Student: The target is a DUF3303 domain-containing protein from a Candidatus Bathyarchaeota archaeon: MKWIAFWDMTPTDMDINLEKYKELLAAREKKDPRFPLKPLSDNYAFPGEYRGFILYGDETTDEQLMNIAYHFKDTMNWTFEPIVTAAKTIEAYMKMKK

The starting binder is a nanobody, numbered sequentially rather than by an antibody scheme: QVKLQESGGGLVQPGESLTLSCAVSVRGSTVLETGWYRQAPGKQREMVASISSGGELKYLDSVKGRFTVSRDNTKNTVKLQMNSLKPEDTAIYYCNALTEYRRRYRAYWGQGTQVTVSS

The predicted pose of the binder on its target:
């Protein structure tokens, strides 16, 4: 199961969240198992907003996603949604047609 | 939704005690952690004490042994017992809750209660 991870924050929390993000990147470099080792995408931001998203691959666990949310708990909101390719949804639809 | 309301702040002398209380009202979400933060004028907000849904406790080093966080699930309250208060404990104290609903993680904050320890 792949994931889209949305984040959002207030503008006043930008500096503290940059420091928390550096900590997360450092933990990833050390292969800390509490966090996903490699995202499926870059971290994208919506222009003019203090929100964005990252994709995570199939190897990512629910506990790792929760640990991301805890790492940022007082300065950033997180929403994790499961995603599949549109091709996979079409395949499932075709199997259900009789 | 989540609502938090603090009470119990006030003006005290050094060495005295106060108990802060936070009424936690939650609908639909799971509360993962509750706790207390404080902010003194001109300083950053800092975590003072927290208690997880599993009962794990965390404390700011400068309050260990003096402050105790506890939770009463029957009354949906989180309390901070503050003993041996010092002028450096003067701050606005905020109740905080980390919640989860279908992998939506949100932090909620109370309005704050003033604690003043006179010199």
């Amino acid at each position: 199961m792949k994931w889209i991870a949305f984040w959002d924050m207030t503008p006043t929390d930008m500096d503290i969240n940059l420091e928390k993000y550096k900590e997360l990147l450092a933990a990833r470099e050390k292969k800390d198992p509490r966090f996903p080792l490699k995202p499926l995408s870059d971290n994208y931001a919506f222009p003019g907003e203090y929100r964005g998203f990252i994709l995570y691959g199939d190897e990512t666990t629910d506990e790792q996603l929760m640990n991301i949310a805890y790492h940022f708990k007082d300065t950033m909101n997180w929403t994790f949604e499961p995603i599949v390719t549109a091709a996979k949804t079409i395949e499932a639809y075709m199997k259900m047609k009789k | 939704q989540v609502k938090l309301q603090e009470s119990g702040g006030g003006l005290v002398q050094p060495g005295e005690s106060l108990t802060l209380s936070c009424a936690v009202s939650v609908r639909g979400s799971t509360v993962l952690e509750t706790g207390w933060y404080r902010q003194a004028p001109g300083k950053q907000r800092e975590m003072v004490a927290s208690i997880s849904s599993g009962g794990e406790l965390k404390y700011l080093d400068s309050v260990k042994g003096r402050f105790t966080v506890s939770r009463d699930n029957t009354k949906n309250t989180v309390k901070l017992q503050m003993n041996s208060l010092k002028p450096e404990d003067t701050a606005i104290y905020y109740c905080n809750a980390l919640t989860e609903y279908r992998r939506r993680y949100r932090a909620y904050w109370g309005q704050g209660t003033q604690v003043t320890v006179s010199s």

How does it sit on the target?

Tutor: Every structure and outcome here is computed, with nothing measured in a lab. The binder's CDR3 runs along a target strand, R103 and Y105 pairing backbone to backbone with target F80 and W78, while R104 and R106 rest on target T79 and N77. Nearby, binder L32 and L98 lie against Y70 on a target helix, binder E33 forms a salt bridge with target K73, and framework residues Y37 and W109 touch target D74.

Student: Is predicted binding lower or higher after R103->L in the binder?

Tutor: Lower. Besides pairing with the strand, the arginine lies against target W3 and F80 and forms a salt bridge with D62. Leucine offers a nonpolar surface but no charge, so losing that bridge may be the cost. The mutant cannot be placed reliably, which leaves its contacts unknown.

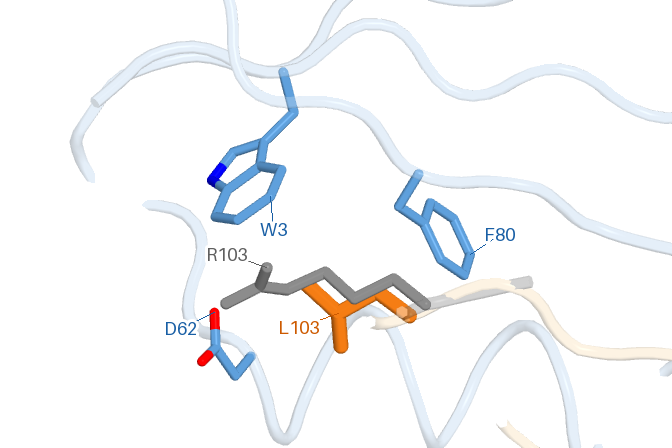
R103->L beside target W3, D62 and F80, with the old side chain gray, the new one orange and target residues blue. Only one of the repeated predictions is pictured each time, with dashes for its possible hydrogen bonds; the text counts only contacts that most of the models share.

Student: Tell me if E33->Q compromises modelled binding.

Tutor: Yes, it does. Glutamine is about the size of glutamate but cannot form this CDR1 residue's salt bridge with target K73. No dependable pose emerges, though such a conservative change suggests that the charge matters.

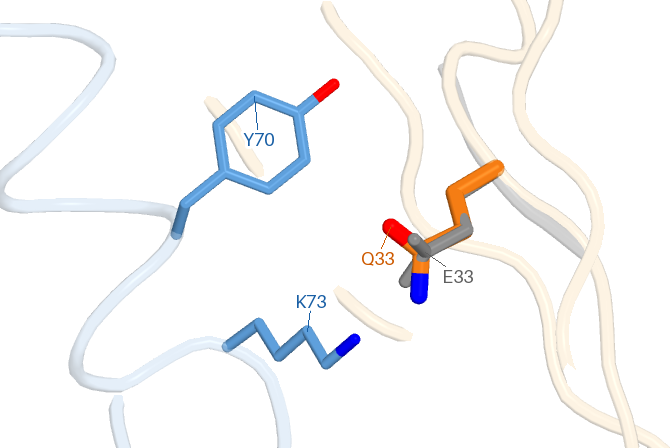
E33->Q laid onto the earlier design's pose, near target Y70 and K73.

Student: Is R106->N expected to improve binding, or is it a liability?

Tutor: It's a liability. The arginine rests on target N77 and hydrogen-bonds to T79 and the backbone of W78. Asparagine may be too short to span those partners, but the mutant's placement is too uncertain to tell.

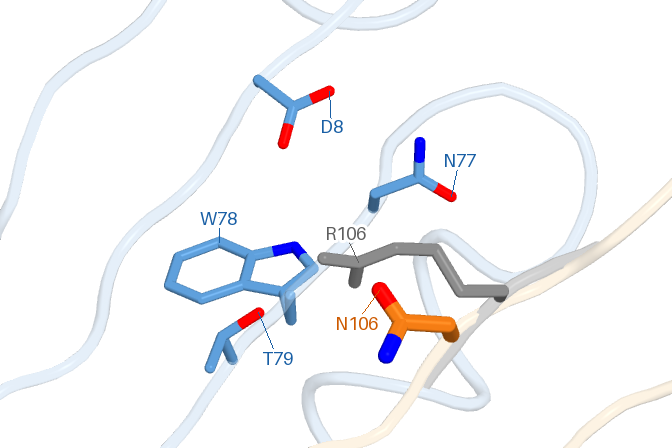
R106->N with target D8, N77, W78 and T79.

Student: For predicted binding, is the Y105->D mutant an upgrade or a downgrade?

Tutor: A downgrade. The tyrosine covers a nonpolar patch made of target M66, A69 and F80. Aspartate is small and charged, and burying a charge without a partner is costly, which may be why the mutant finds no clear pose.

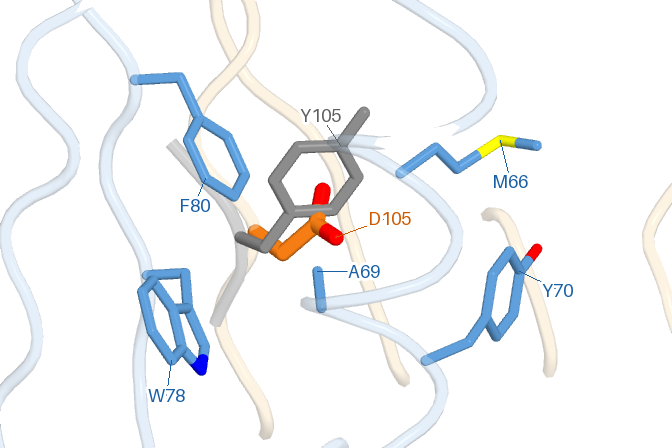
Y105->D laid onto the earlier pose, among target M66, A69, Y70, W78 and F80.

Student: Tag the prediction for R104->F as better, worse or a tie.

Tutor: Worse, so the starting design is still the running best. The arginine simply leans on target T79, and the mutant has no trustworthy placement. That modest contact doesn't explain the loss.

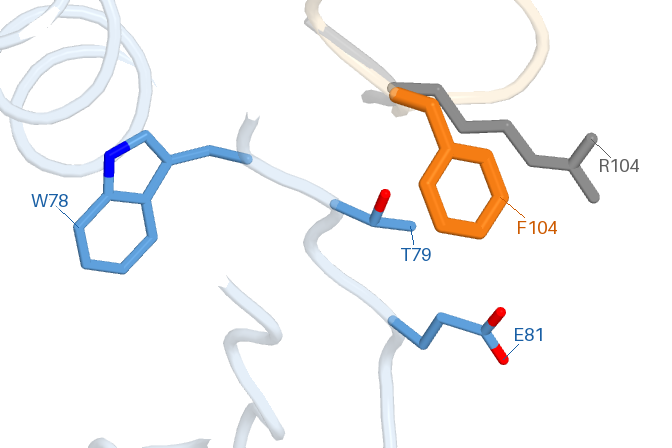
R104->F laid onto the earlier pose, beside target W78, T79 and E81.

Student: Is computed binding lower or higher after A107->N?

Tutor: Far higher, and this mutant becomes the running best. Alanine only grazes target K73 and N77. Asparagine settles against D74 and hydrogen-bonds to the M76 backbone and to N77, which the binder's backbone also engages here. An amide can both donate and accept hydrogen bonds, which probably suits this polar stretch where the target's loop becomes a strand. Meanwhile, binder R106 trades its bond to the target W78 backbone for a salt bridge with D8.

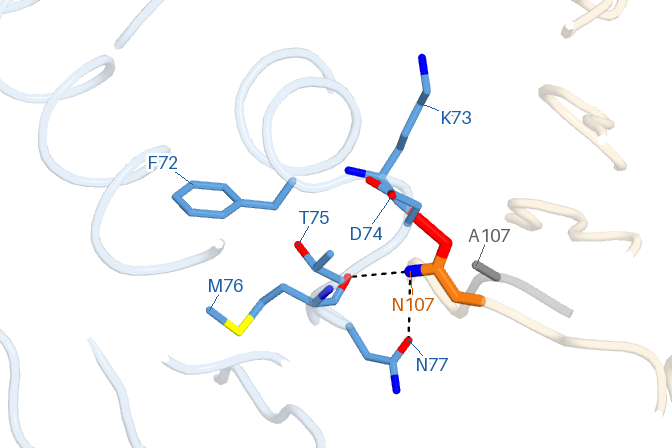
A107->N beside the target stretch from F72 to N77.

Student: Tell me if adding L98->F compromises predicted binding.

Tutor: It doesn't; it strengthens it, and F98 joins N107 in the running best. Just before this change, the leucine touches only target Y70, whereas phenylalanine reaches A69, Y70 and K73. The broader ring seems to fill the space against the helix more fully. Binder Y37 also gains a hydrogen bond to target D74, and binder K58 no longer sits near the like charge of target K73. Binder R106 gives up target D8 and regains the W78 backbone.

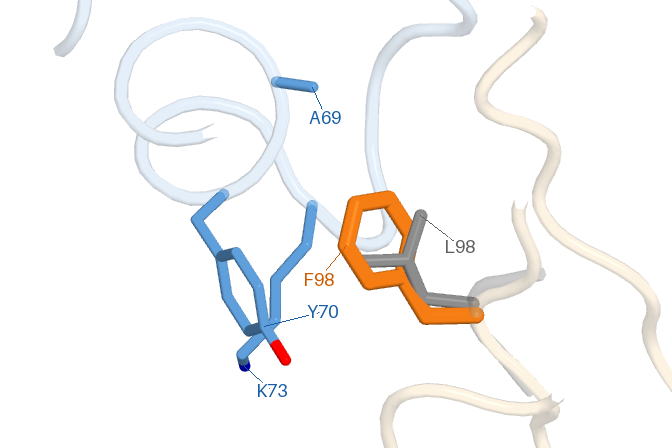
L98->F with target A69, Y70 and K73.

Student: Does Y105->L improve modelled binding, or is it a liability?

Tutor: It's a liability. Leucine keeps the backbone pairing and still touches target M66, A69 and F80, but it lacks the packing against W78 that tyrosine has in the running best. The neighbours shift too. Binder R103 loses its bridge to target D62, and binder L32 and R106 lose hydrogen bonds to target Y70 and W78. New contacts, from R103 to target F80 and P82 and from R106 to target D8, apparently don't compensate.

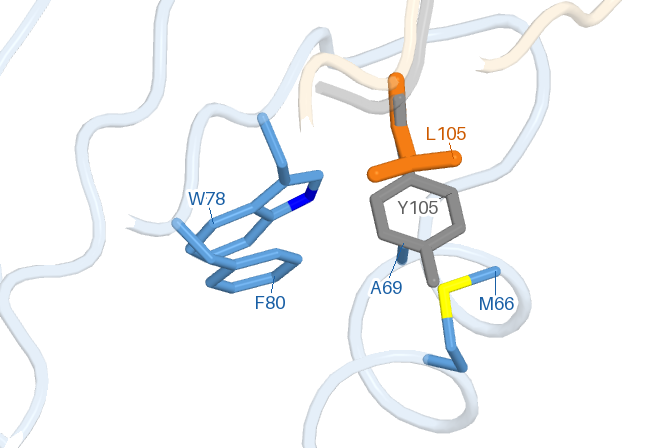
Y105->L among target M66, A69, W78 and F80.

Student: Is R103->H/R104->T/R106->Q/N107->R a predicted upgrade or downgrade?

Tutor: A large downgrade, with no reliable pose. It removes the side chains that bridge to target D62 and lie along N77 and T79, and it puts a long arginine where asparagine fits against the D74 to M76 loop. Any of these could hurt, and their effects can't be separated.

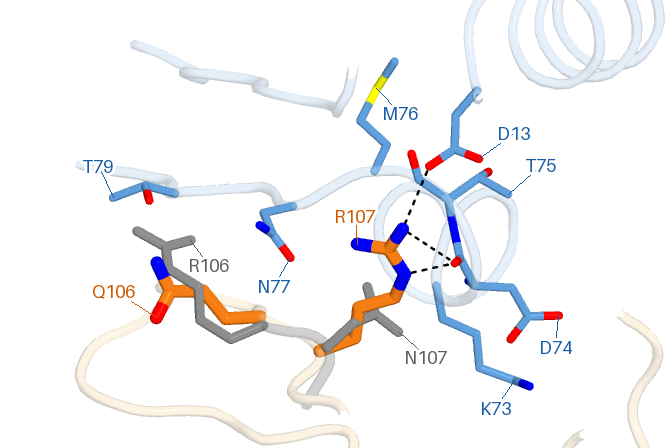
N107->R and R106->Q with target D13, K73 through N77, and T79.

Student: How would you tag the prediction for Y105->I: better, worse or a tie?

Tutor: Far worse. Isoleucine still touches target M66, A69, W78 and F80 and keeps the backbone pairing, while binder L32 loses its backbone hydrogen bond to target Y70. The contacts hardly explain so large a drop. Since leucine also falls short, a nonpolar side chain alone seems insufficient, and tyrosine's flat shape may matter.

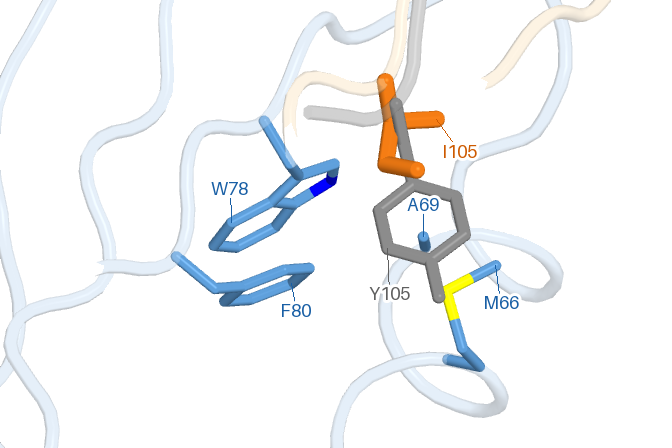
Y105->I among target M66, A69, W78 and F80.

Student: Is expected binding lower or higher after F98->V?

Tutor: Far lower. Valine keeps only target K73, letting go of A69 and Y70. Binder L32 again loses its bond to target Y70, and binder K58 comes back near target K73. Phenylalanine now beats both smaller residues, which suggests that this position needs enough bulk to reach the helix.

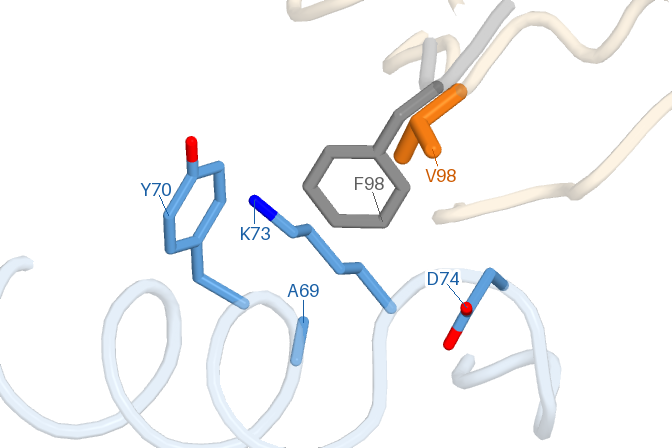
F98->V with target A69, Y70, K73 and D74.

Student: Tell me if S29->P/L32->M/E56->T/K58->S compromises computed binding.

Tutor: It doesn't; it strengthens it, and all four changes enter the running best. Methionine at 32 lacks leucine's backbone bond to target Y70 but stays against that ring and extends to M66, while binder E33 gains a hydrogen bond to Y70. Binder positions 29, 56 and 58 make no lasting target contact before or after. Wider nonpolar coverage is a plausible reason, but proline could also stiffen CDR1, and removing K58 could ease repulsion. No single change can take the credit.

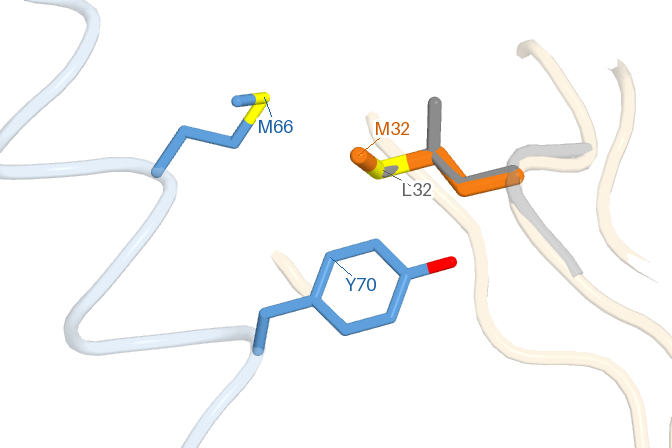
L32->M with target M66 and Y70.

Student: Does S52->T improve predicted binding, or is it a liability?

Tutor: Neither; it's about neutral, and serine stays. Both residues only brush target Y70 from CDR2, so the added methyl group appears to have little to work with.

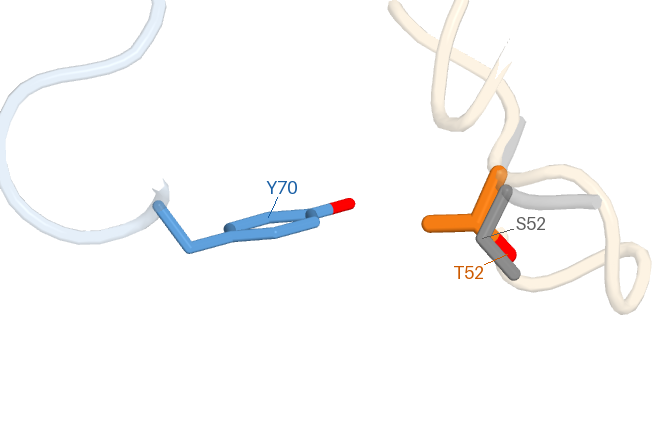
S52->T near target Y70.

Student: For modelled binding, is M32->L/E33->H/R103->H/Y105->F an upgrade or a downgrade?

Tutor: A steep downgrade, and the binder can't be placed with confidence. Histidines, usually uncharged, replace the salt-bridge partners of target K73 and D62, so the result fits the earlier single changes at binder positions 33 and 103. The methionine that reaches target M66 goes too. With so much altered, we can't tell whether phenylalanine alone would serve at 105.

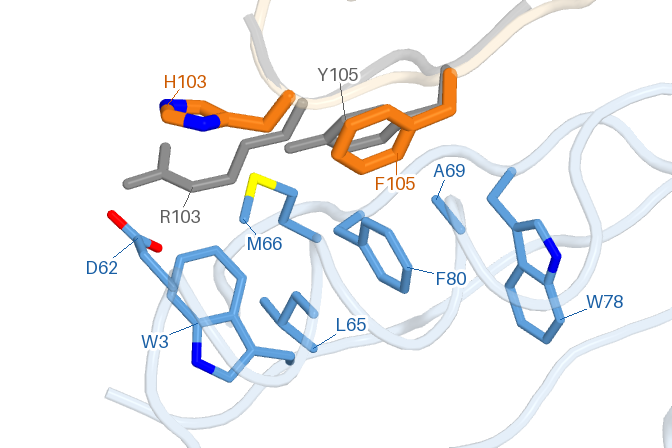
Y105->F and R103->H laid onto the earlier pose, with target W3, D62, L65, M66, A69, W78 and F80.

Student: Tag the computed result for F98->H/R104->Q/Y105->D/R106->H: better, worse or a tie.

Tutor: Far worse, again without a credible pose. The rings covering the target helix around M66, A69 and Y70 give way to more polar residues, and the arginines on target T79 and N77 disappear. Y105->D is unfavorable by itself in the starting design, so it probably contributes, but its share is unknown.

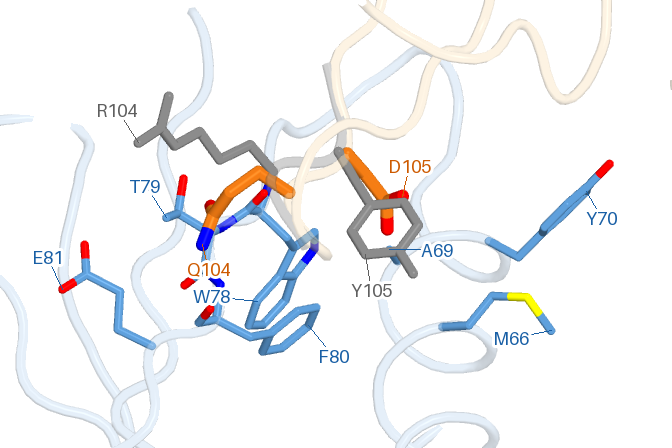
Y105->D and R104->Q laid onto the earlier pose, with target M66, A69, Y70 and W78 through E81.

Student: Is predicted binding lower or higher after R103->N?

Tutor: Lower. Asparagine keeps both the backbone pairing and the packing with target F80, but loses W3 and the salt bridge to D62. Taken with the leucine mutant, this suggests that arginine's reach and charge add something that strand pairing alone doesn't supply.

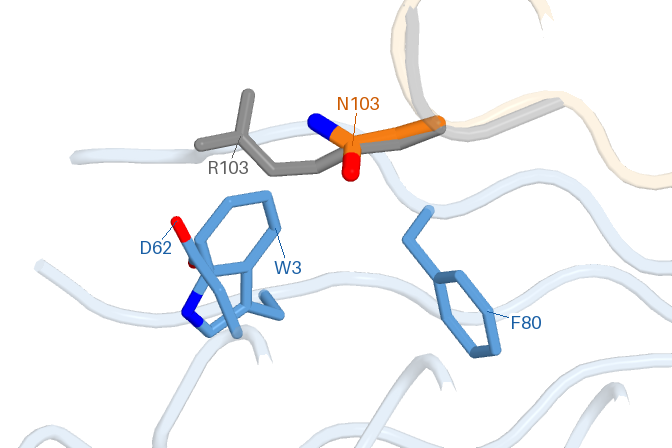
R103->N beside target W3, D62 and F80.

Student: Which design comes out best overall?

Tutor: The one carrying S29->P/L32->M/E56->T/K58->S/L98->F/A107->N. It is predicted to bind far better than the start, and its interface is modelled with confidence: QVKLQESGGGLVQPGESLTLSCAVSVRGPTVMETGWYRQAPGKQREMVASISSGGTLSYLDSVKGRFTVSRDNTKNTVKLQMNSLKPEDTAIYYCNAFTEYRRRYRNYWGQGTQVTVSS

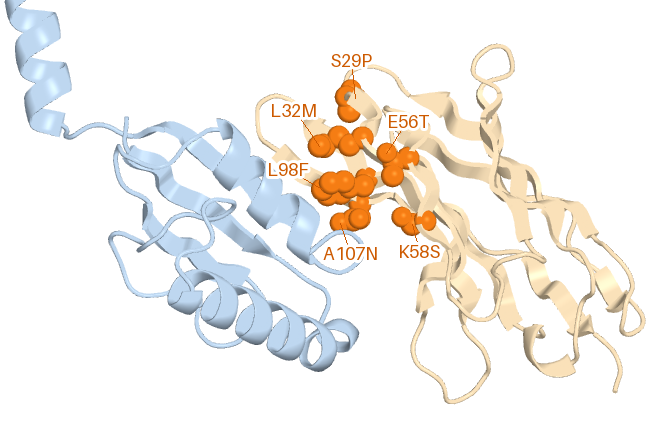
The whole final complex, target pale blue and binder pale orange, with side chains that differ from the start as orange spheres.

Student: So what does this target want from a binder?

Tutor: The predictions favor a CDR3 that pairs with the target strand at W78 and F80 while covering the neighbouring helix with rings: tyrosine at binder position 105 and phenylalanine at 98. They favor asparagine at 107, hydrogen-bonding to the target between D74 and N77, and complementary charges, with binder R103 facing target D62 and binder E33 facing target K73. Arginines at 104 and 106 are also preferred, though the reason at 104 is unclear.

Methionine at 32 looks useful, but its support comes only from combined changes. In the final model the framework contributes too, with Y37 and W109 on target D74 and R45 bridging to target D13, although no mutant probes these.

The predictions argue against neutralizing binder position 33 or 103, shrinking 98, or replacing the tyrosine at 105 with an acidic or branched aliphatic residue, even one that seems to keep the same contacts.